Sequence variants of a minibinder against a Gardnerella nucleotidyltransferase

The target is a nucleotidyltransferase from Gardnerella.

Target sequence: MNPPHWLSDFVLPNQDESDANYSARLFHVFEPSFNPSNIYFRDHKVIGRRRNSPQYGLYECFQHIITKDNDDKSARLFDFERAKRIKWVKDCICNYPDCKKCSYKSCEKPLVWEERYKGVTRVRILLPSARYLVVLEDAVKKHDCYYLITAFYADHDNYIDAERNRYERAKRINKTIQ

Starting binder sequence: MKLTQEQRDEGYAIAFETFIQFGEERLLDAVMEARRAHEAGESSRTLLRKLRKFDRAKRRYLREAAQ

Structure prediction before any mutation:
Amino acid sequence: MNPPHWLSDFVLPNQDESDANYSARLFHVFEPSFNPSNIYFRDHKVIGRRRNSPQYGLYECFQHIITKDNDDKSARLFDFERAKRIKWVKDCICNYPDCKKCSYKSCEKPLVWEERYKGVTRVRILLPSARYLVVLEDAVKKHDCYYLITAFYADHDNYIDAERNRYERAKRINKTIQ
Amino acid sequence: MKLTQEQRDEGYAIAFETFIQFGEERLLDAVMEARRAHEAGESSRTLLRKLRKFDRAKRRYLREAAQ
């Protein structure tokens, strides 16, 4: 199965570009869709994490998208495979519905479902063959929006298989979307 | 001394990367001031002042976090 055709190209570092410059440039690619947000999930805006400062909430999302925990979880480290896929956050949120009527029959359909997490509902969008996950928090009733919690590339099959199993559980209780 | 555009870009990018690595909300205002000065093409003196302000805020945070 092929990844969805609507996935954007990677954003790659320029020759001799420092990690600092690359990270800053990635943020300039990421931010315009979310500040102010013009990204919608099911007719509601998607914005950064819920924090006292909405600007900080967006920076926090960006940190989680381009880094991953080190082995003992004492710090977060820059991760190139996550960073280069920065455009896929918007791609997944905006384009997952298009796969139902897509002319590309070989595309693997995104898996989209709801689940409860610590008293709130979260939405997960998984591209299994692309190993990409987007997580939103449903705040429609309280705040008329979804919060972008995280998004990342997962390089381990065990993680992807676990996410597929969460989808199948959601399917049995009619919590899938599309 | 007047900074080259490359030095201006790198100076801001380092502050931004530092802010992202710490993930500390208290540093937000200082990094945003540096960002605005950088994007507006403010003088090298002004940009350096904003970058030094960020560095002072970072050092204060580190002292407080060390308890």

None of these binders has been made or assayed; all structures and outcomes are computed predictions.

Step 1. The double mutation Q21→H/E25→F ranks worse than the starting design, which remains the current lead. In the lead, E25 on the binder's second helix hydrogen-bonds to the backbone of target S53 and rests against target Y56, while Q21 on the first helix only grazes target Q63. The variant cannot be placed reliably on the target. Phenylalanine has no side-chain group to form that hydrogen bond, a plausible cost, but the two mutations cannot be judged separately.

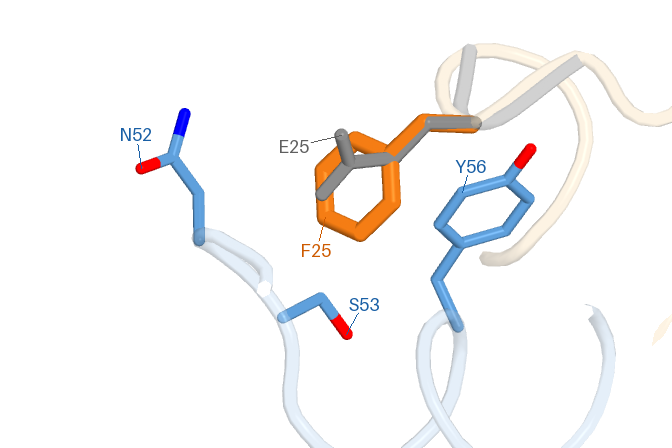
Binder E25→F, overlaid on the earlier pose, with the old side chain in gray, the new one in orange and target N52, S53 and Y56 in blue. In every panel, a dashed line is a polar contact in that particular model; only those that persist from model to model count as bonds in the text.

Step 2. With E17→L, in the first helix, the design ranks far better and becomes the current lead. The glutamate touches target A20; the leucine also reaches target D19 and F78. Nearby, binder I20 gains contact with target I66, and binder Q21 now lies against target L77 and hydrogen-bonds to the backbone of F78. The likely explanation is that leucine offers the aromatic ring a nonpolar partner while removing a negative charge near D19, letting this stretch of helix settle more closely.

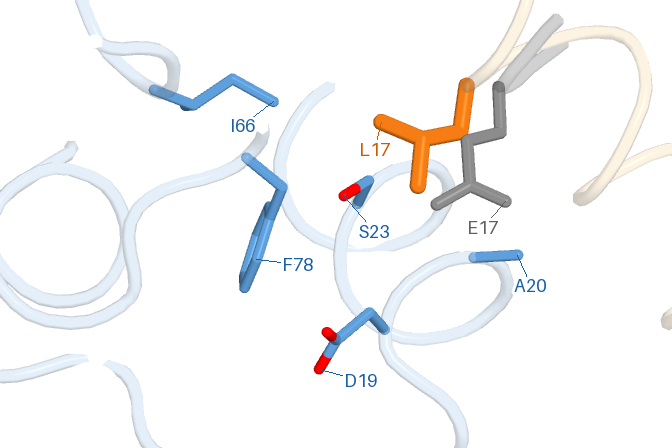
Binder E17→L among target D19, A20, S23, I66 and F78.

Step 3. A13→L ranks far worse than the current lead. Binder A13 sits one helical turn from L17, with its methyl group against target A20 and N21. With leucine there, no dependable binding arrangement emerges. The two helices probably approach too closely at this point to admit a large, branched side chain.

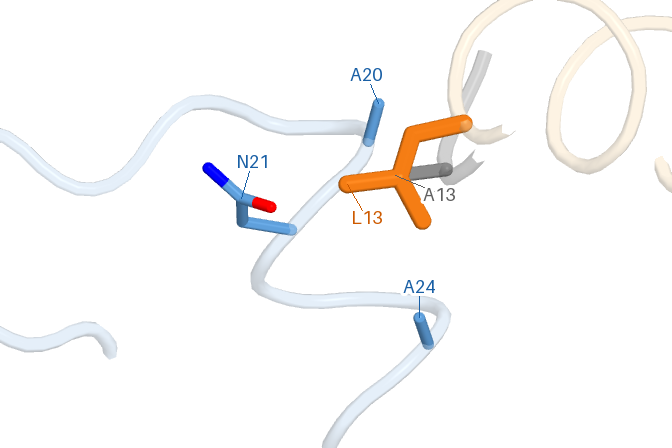
Binder A13→L beside target A20, N21 and A24.

Step 4. Combining A13→T/Q21→D gives a variant that ranks far worse, and its position on the target is uncertain. In the current lead, binder Q21 lies along target R76 and L77, hydrogen-bonds to the backbone of F78, and uses its own backbone to bond to Q63. Aspartate is shorter and lacks glutamine's amide donor, while threonine adds a branch where binder A13 meets the target. Either change could account for the result.

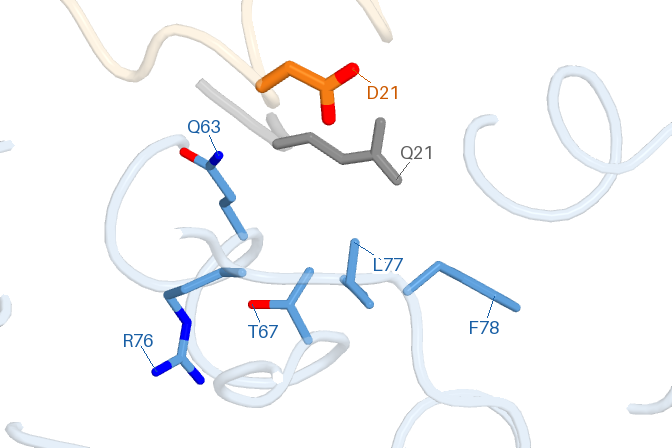
Binder Q21→D with target Q63, T67, R76, L77 and F78.

Step 5. The A13→W variant ranks far worse. The largest side chain replaces the methyl group that fits against target A20 and N21, and the prediction no longer settles on a complex. As with leucine, crowding is the likely cause: extra hydrophobic surface is of little use without space to receive it.

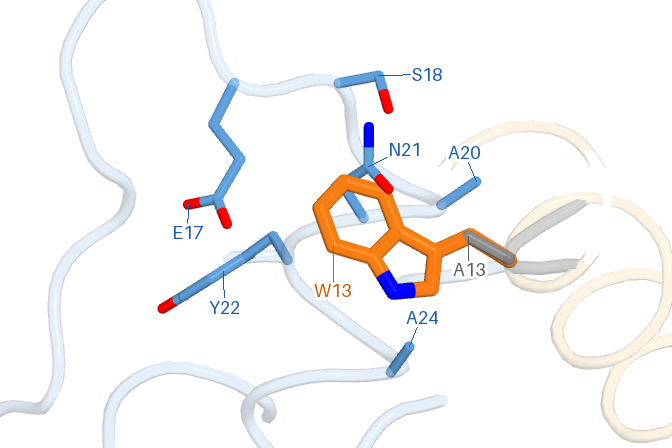
Binder A13→W, superimposed on the earlier pose, near target S18, A20, N21, Y22 and A24.

Step 6. After the mutation E10→Y, the design ranks far worse. Binder E10, in the first helix, hydrogen-bonds to target S18 and N21, whereas tyrosine merely leans on S18. Elsewhere, binder I14 picks up a contact with target A20, and binder Q21 loses its contact with target L77. A carboxylate is a good acceptor for the serine hydroxyl and asparagine amide, and ring packing appears to be a poor substitute.

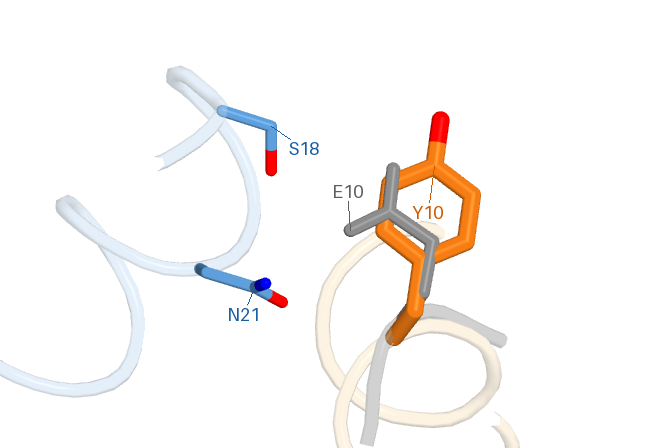
Binder E10→Y next to target S18 and N21.

Step 7. The pair A13→L/Q21→A ranks far worse and yields no trustworthy model of the complex. It puts bulk against target A20 and N21 and removes the glutamine side chain that reaches target R76, L77 and F78. Since A13→L alone ranks far worse in step 3, little can be learned about Q21→A, except that it does not rescue the leucine.

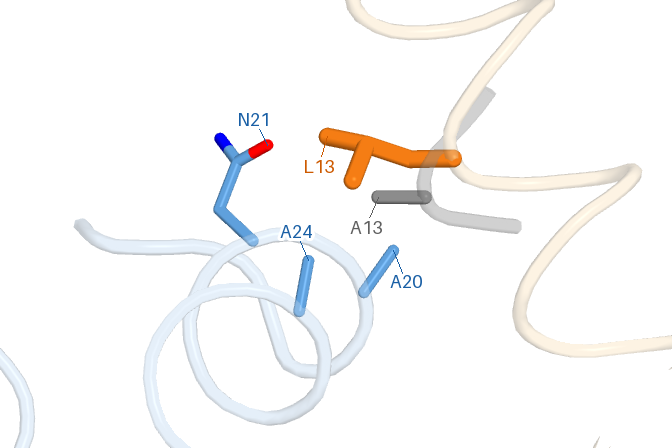
The A13→L mutation of the binder pair, with target A20, N21 and A24.

Step 8. With E6→A/E24→A, the design ranks better; both mutations join L17 in the current lead. Binder position 6, in the first helix, has no persistent contact with the target as either residue. Binder position 24, in the loop between the helices, only brushes target Y56 before and after. The contacts therefore do not explain the gain. Reduced negative charge or alanine's preference for helices may contribute, but neither mutation can be credited alone.

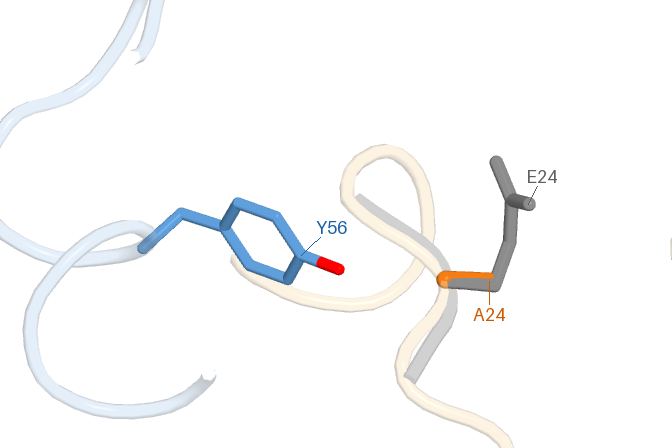
Binder E24→A near target Y56.

Step 9. Against the new lead, E10→R ranks far worse. The glutamate that hydrogen-bonds to target S18 and N21 gives way to a longer, positively charged side chain, and the binder's placement becomes unreliable. Arginine donates hydrogen bonds where glutamate accepts them. Together with the tyrosine result, this suggests that the site prefers an acceptor of about glutamate's size.

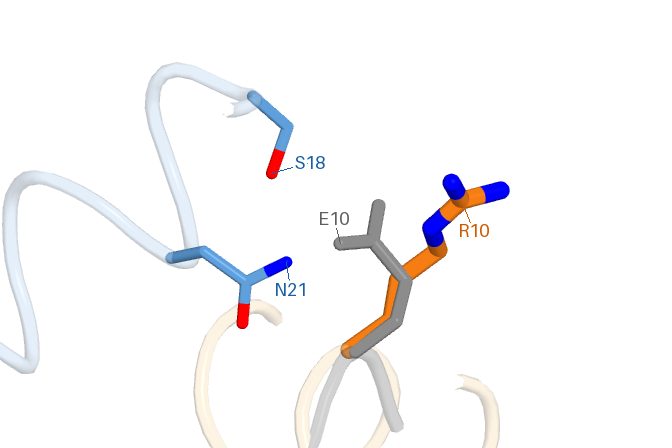
Binder E10→R, overlaid on the earlier pose, with target S18 and N21.

Step 10. The neighboring mutations A24→I/E25→Y produce a design that ranks far worse. In the current lead, binder A24 brushes target Y56 and binder E25 rests against it, though without the S53 hydrogen bond seen at the start. Isoleucine finds no lasting contact, and tyrosine only skims target S53. Binder Q21 also loses its hydrogen bond to the backbone of target F78. Added bulk around the turn may shift how the binder sits, although the share of each mutation is unknown.

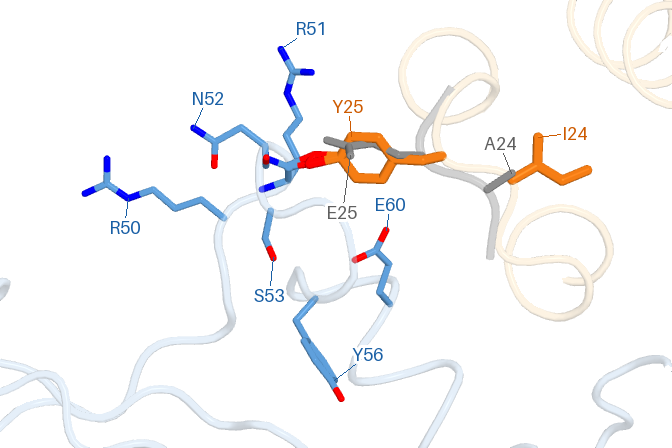
Binder A24→I/E25→Y with target R50, R51, N52, S53, Y56 and E60.

Step 11. L17→K ranks worse, so leucine stays. Lysine still touches target D19 and A20 but loses the contact with F78, and the hydrogen bond from binder Q21 to that residue's backbone disappears too. No salt bridge to target D19 appears despite the opposite charges. Of the three residues compared at binder position 17, only leucine engages F78, which supports the view that nonpolar packing matters more here than charge.

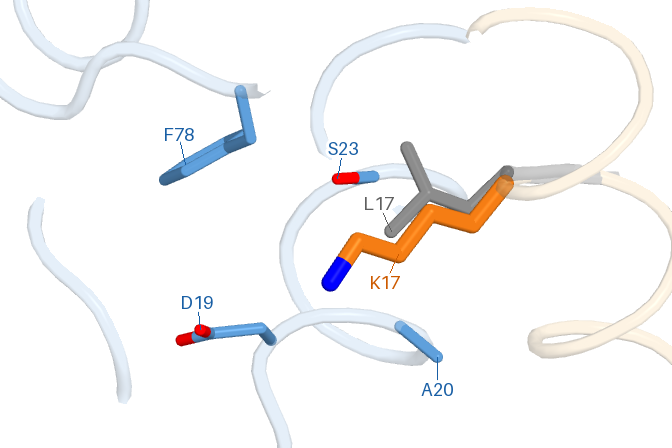
Binder L17→K among target D19, A20, S23 and F78.

Step 12. The design carrying F22→L ranks better and takes over as the current lead. Binder position 22 lies at the end of the first helix, and both phenylalanine and leucine make only glancing contact with target Q63. The interface offers no clear reason for the improvement. Leucine may suit the helix or the binder's own packing better, but that is conjecture.

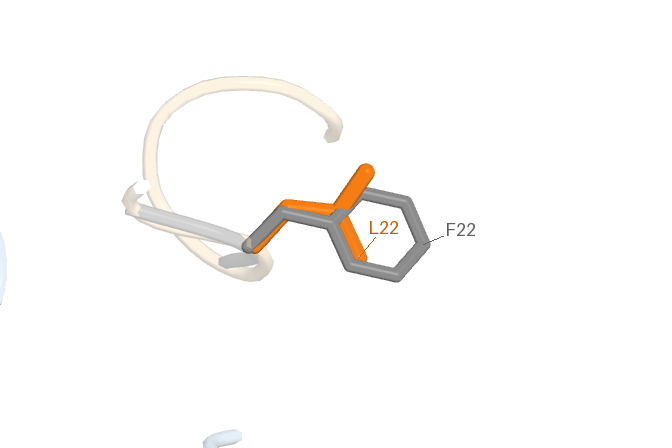
Binder F22→L, with no target residue near enough to be drawn.

Step 13. With A13→M, the variant ranks far worse. Alanine's fit against target A20 and N21 gives way to a complex with no well-defined arrangement. Methionine is unbranched and flexible, yet fares like leucine and tryptophan, which points to side-chain size as the main constraint at this position.

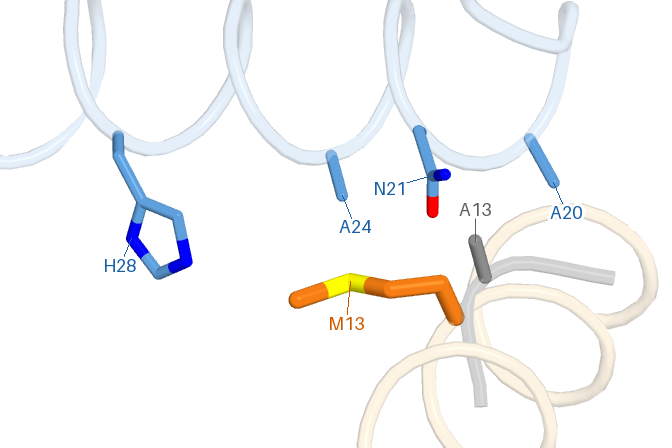
Binder A13→M beside target A20, N21, A24 and H28.

Step 14. M32→E, in the second helix, ranks far worse. Binder M32 lies against target Y59, a tyrosine also contacted by binder F16, F19, I20 and L28. The glutamate variant has no reliable placement on the target. A carboxylate in this largely nonpolar cluster would probably have to shed water without finding a compensating charge.

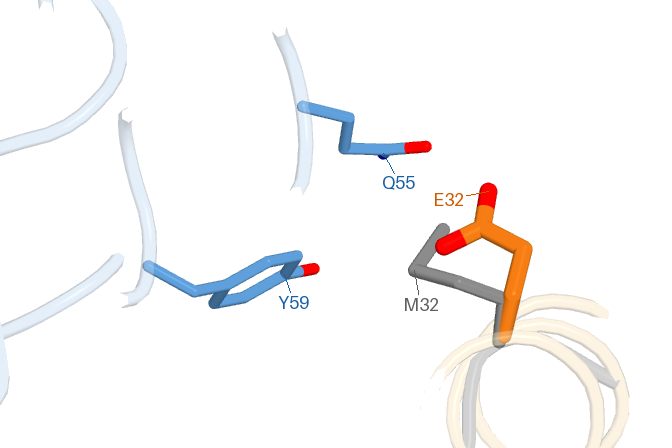
Binder M32→E, superimposed on the earlier pose, with target Q55 and Y59.

Step 15. A13→S ranks about level with the current lead, and alanine is retained. Serine keeps the contacts with target A20 and N21 and adds a hydrogen bond to N21. Its tolerance fits the idea that only a small residue has room here. The new bond brings no evident advantage, perhaps because it only repays the cost of taking the hydroxyl out of water.

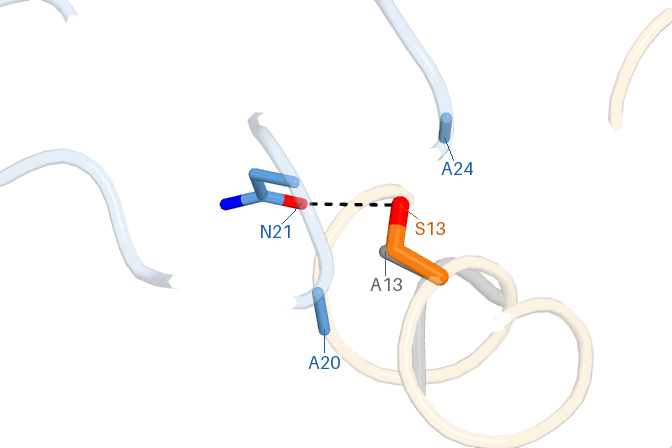
Binder A13→S next to target A20, N21 and A24.

Step 16. The mutation R35→K leaves the ranking essentially unchanged and is not carried forward. Binder R35, on the second helix, forms a salt bridge with target E31 and a hydrogen bond to target Y59; lysine keeps only a faint contact with Y59. These polar links thus seem to contribute little, possibly because water competes for them or because the retained positive charge is enough.

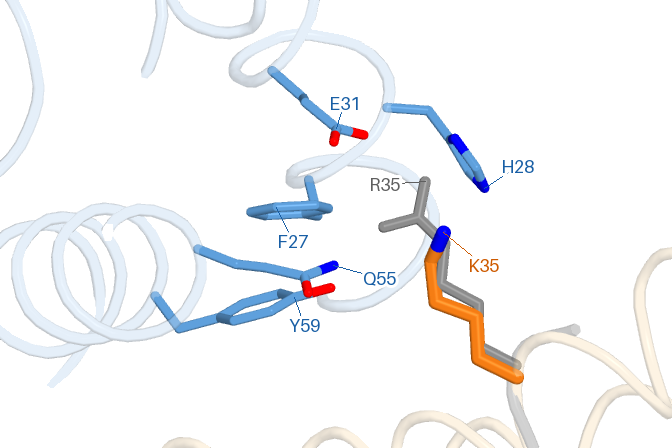
Binder R35→K with target F27, H28, E31, Q55 and Y59.

The best design overall is the lead from step 12. It carries E6→A/E17→L/F22→L/E24→A, ranks far better than the starting design, and has a confidently predicted interface.

Final binder sequence: MKLTQAQRDEGYAIAFLTFIQLGAERLLDAVMEARRAHEAGESSRTLLRKLRKFDRAKRRYLREAAQ

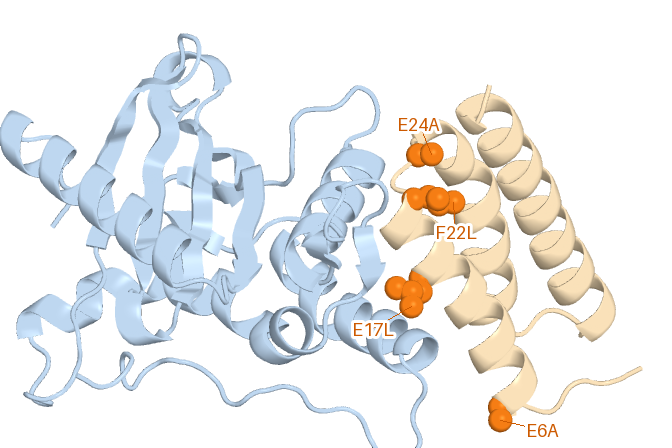
The whole final complex, with the target in pale blue, the binder in pale orange and the side chains that differ from the start as orange spheres.

Against this target, the predictions favor a binder whose first helix presents a mostly nonpolar face with a polar anchor at each end. Binder F16, F19 and I20, joined by L28 and M32 from the second helix, cover the aromatic surface formed by target F27, Y56, Y59 and F62. Of these, only M32 is varied, so the case for the rest comes from their modelled contacts. Leucine at binder position 17 extends the face to target F78 and gives the largest predicted gain. At one end, binder position 10 favors glutamate for hydrogen bonds to target S18 and N21. At the other, binder Q21 reaches the backbone of target F78, although its contribution is never isolated. Binder position 13 needs to stay small, as alanine or serine.

The predictions disfavor large side chains at binder position 13, tyrosine or arginine at 10, charged residues at 17 and glutamate at 32. Aromatic residues at 25 are also suspect, though they appear only in double mutants. At the edge of the interface, binder position 35 takes arginine or lysine about equally, while leucine at 22 and the alanine pair at 6 and 24 are favored despite little or no contact with the target.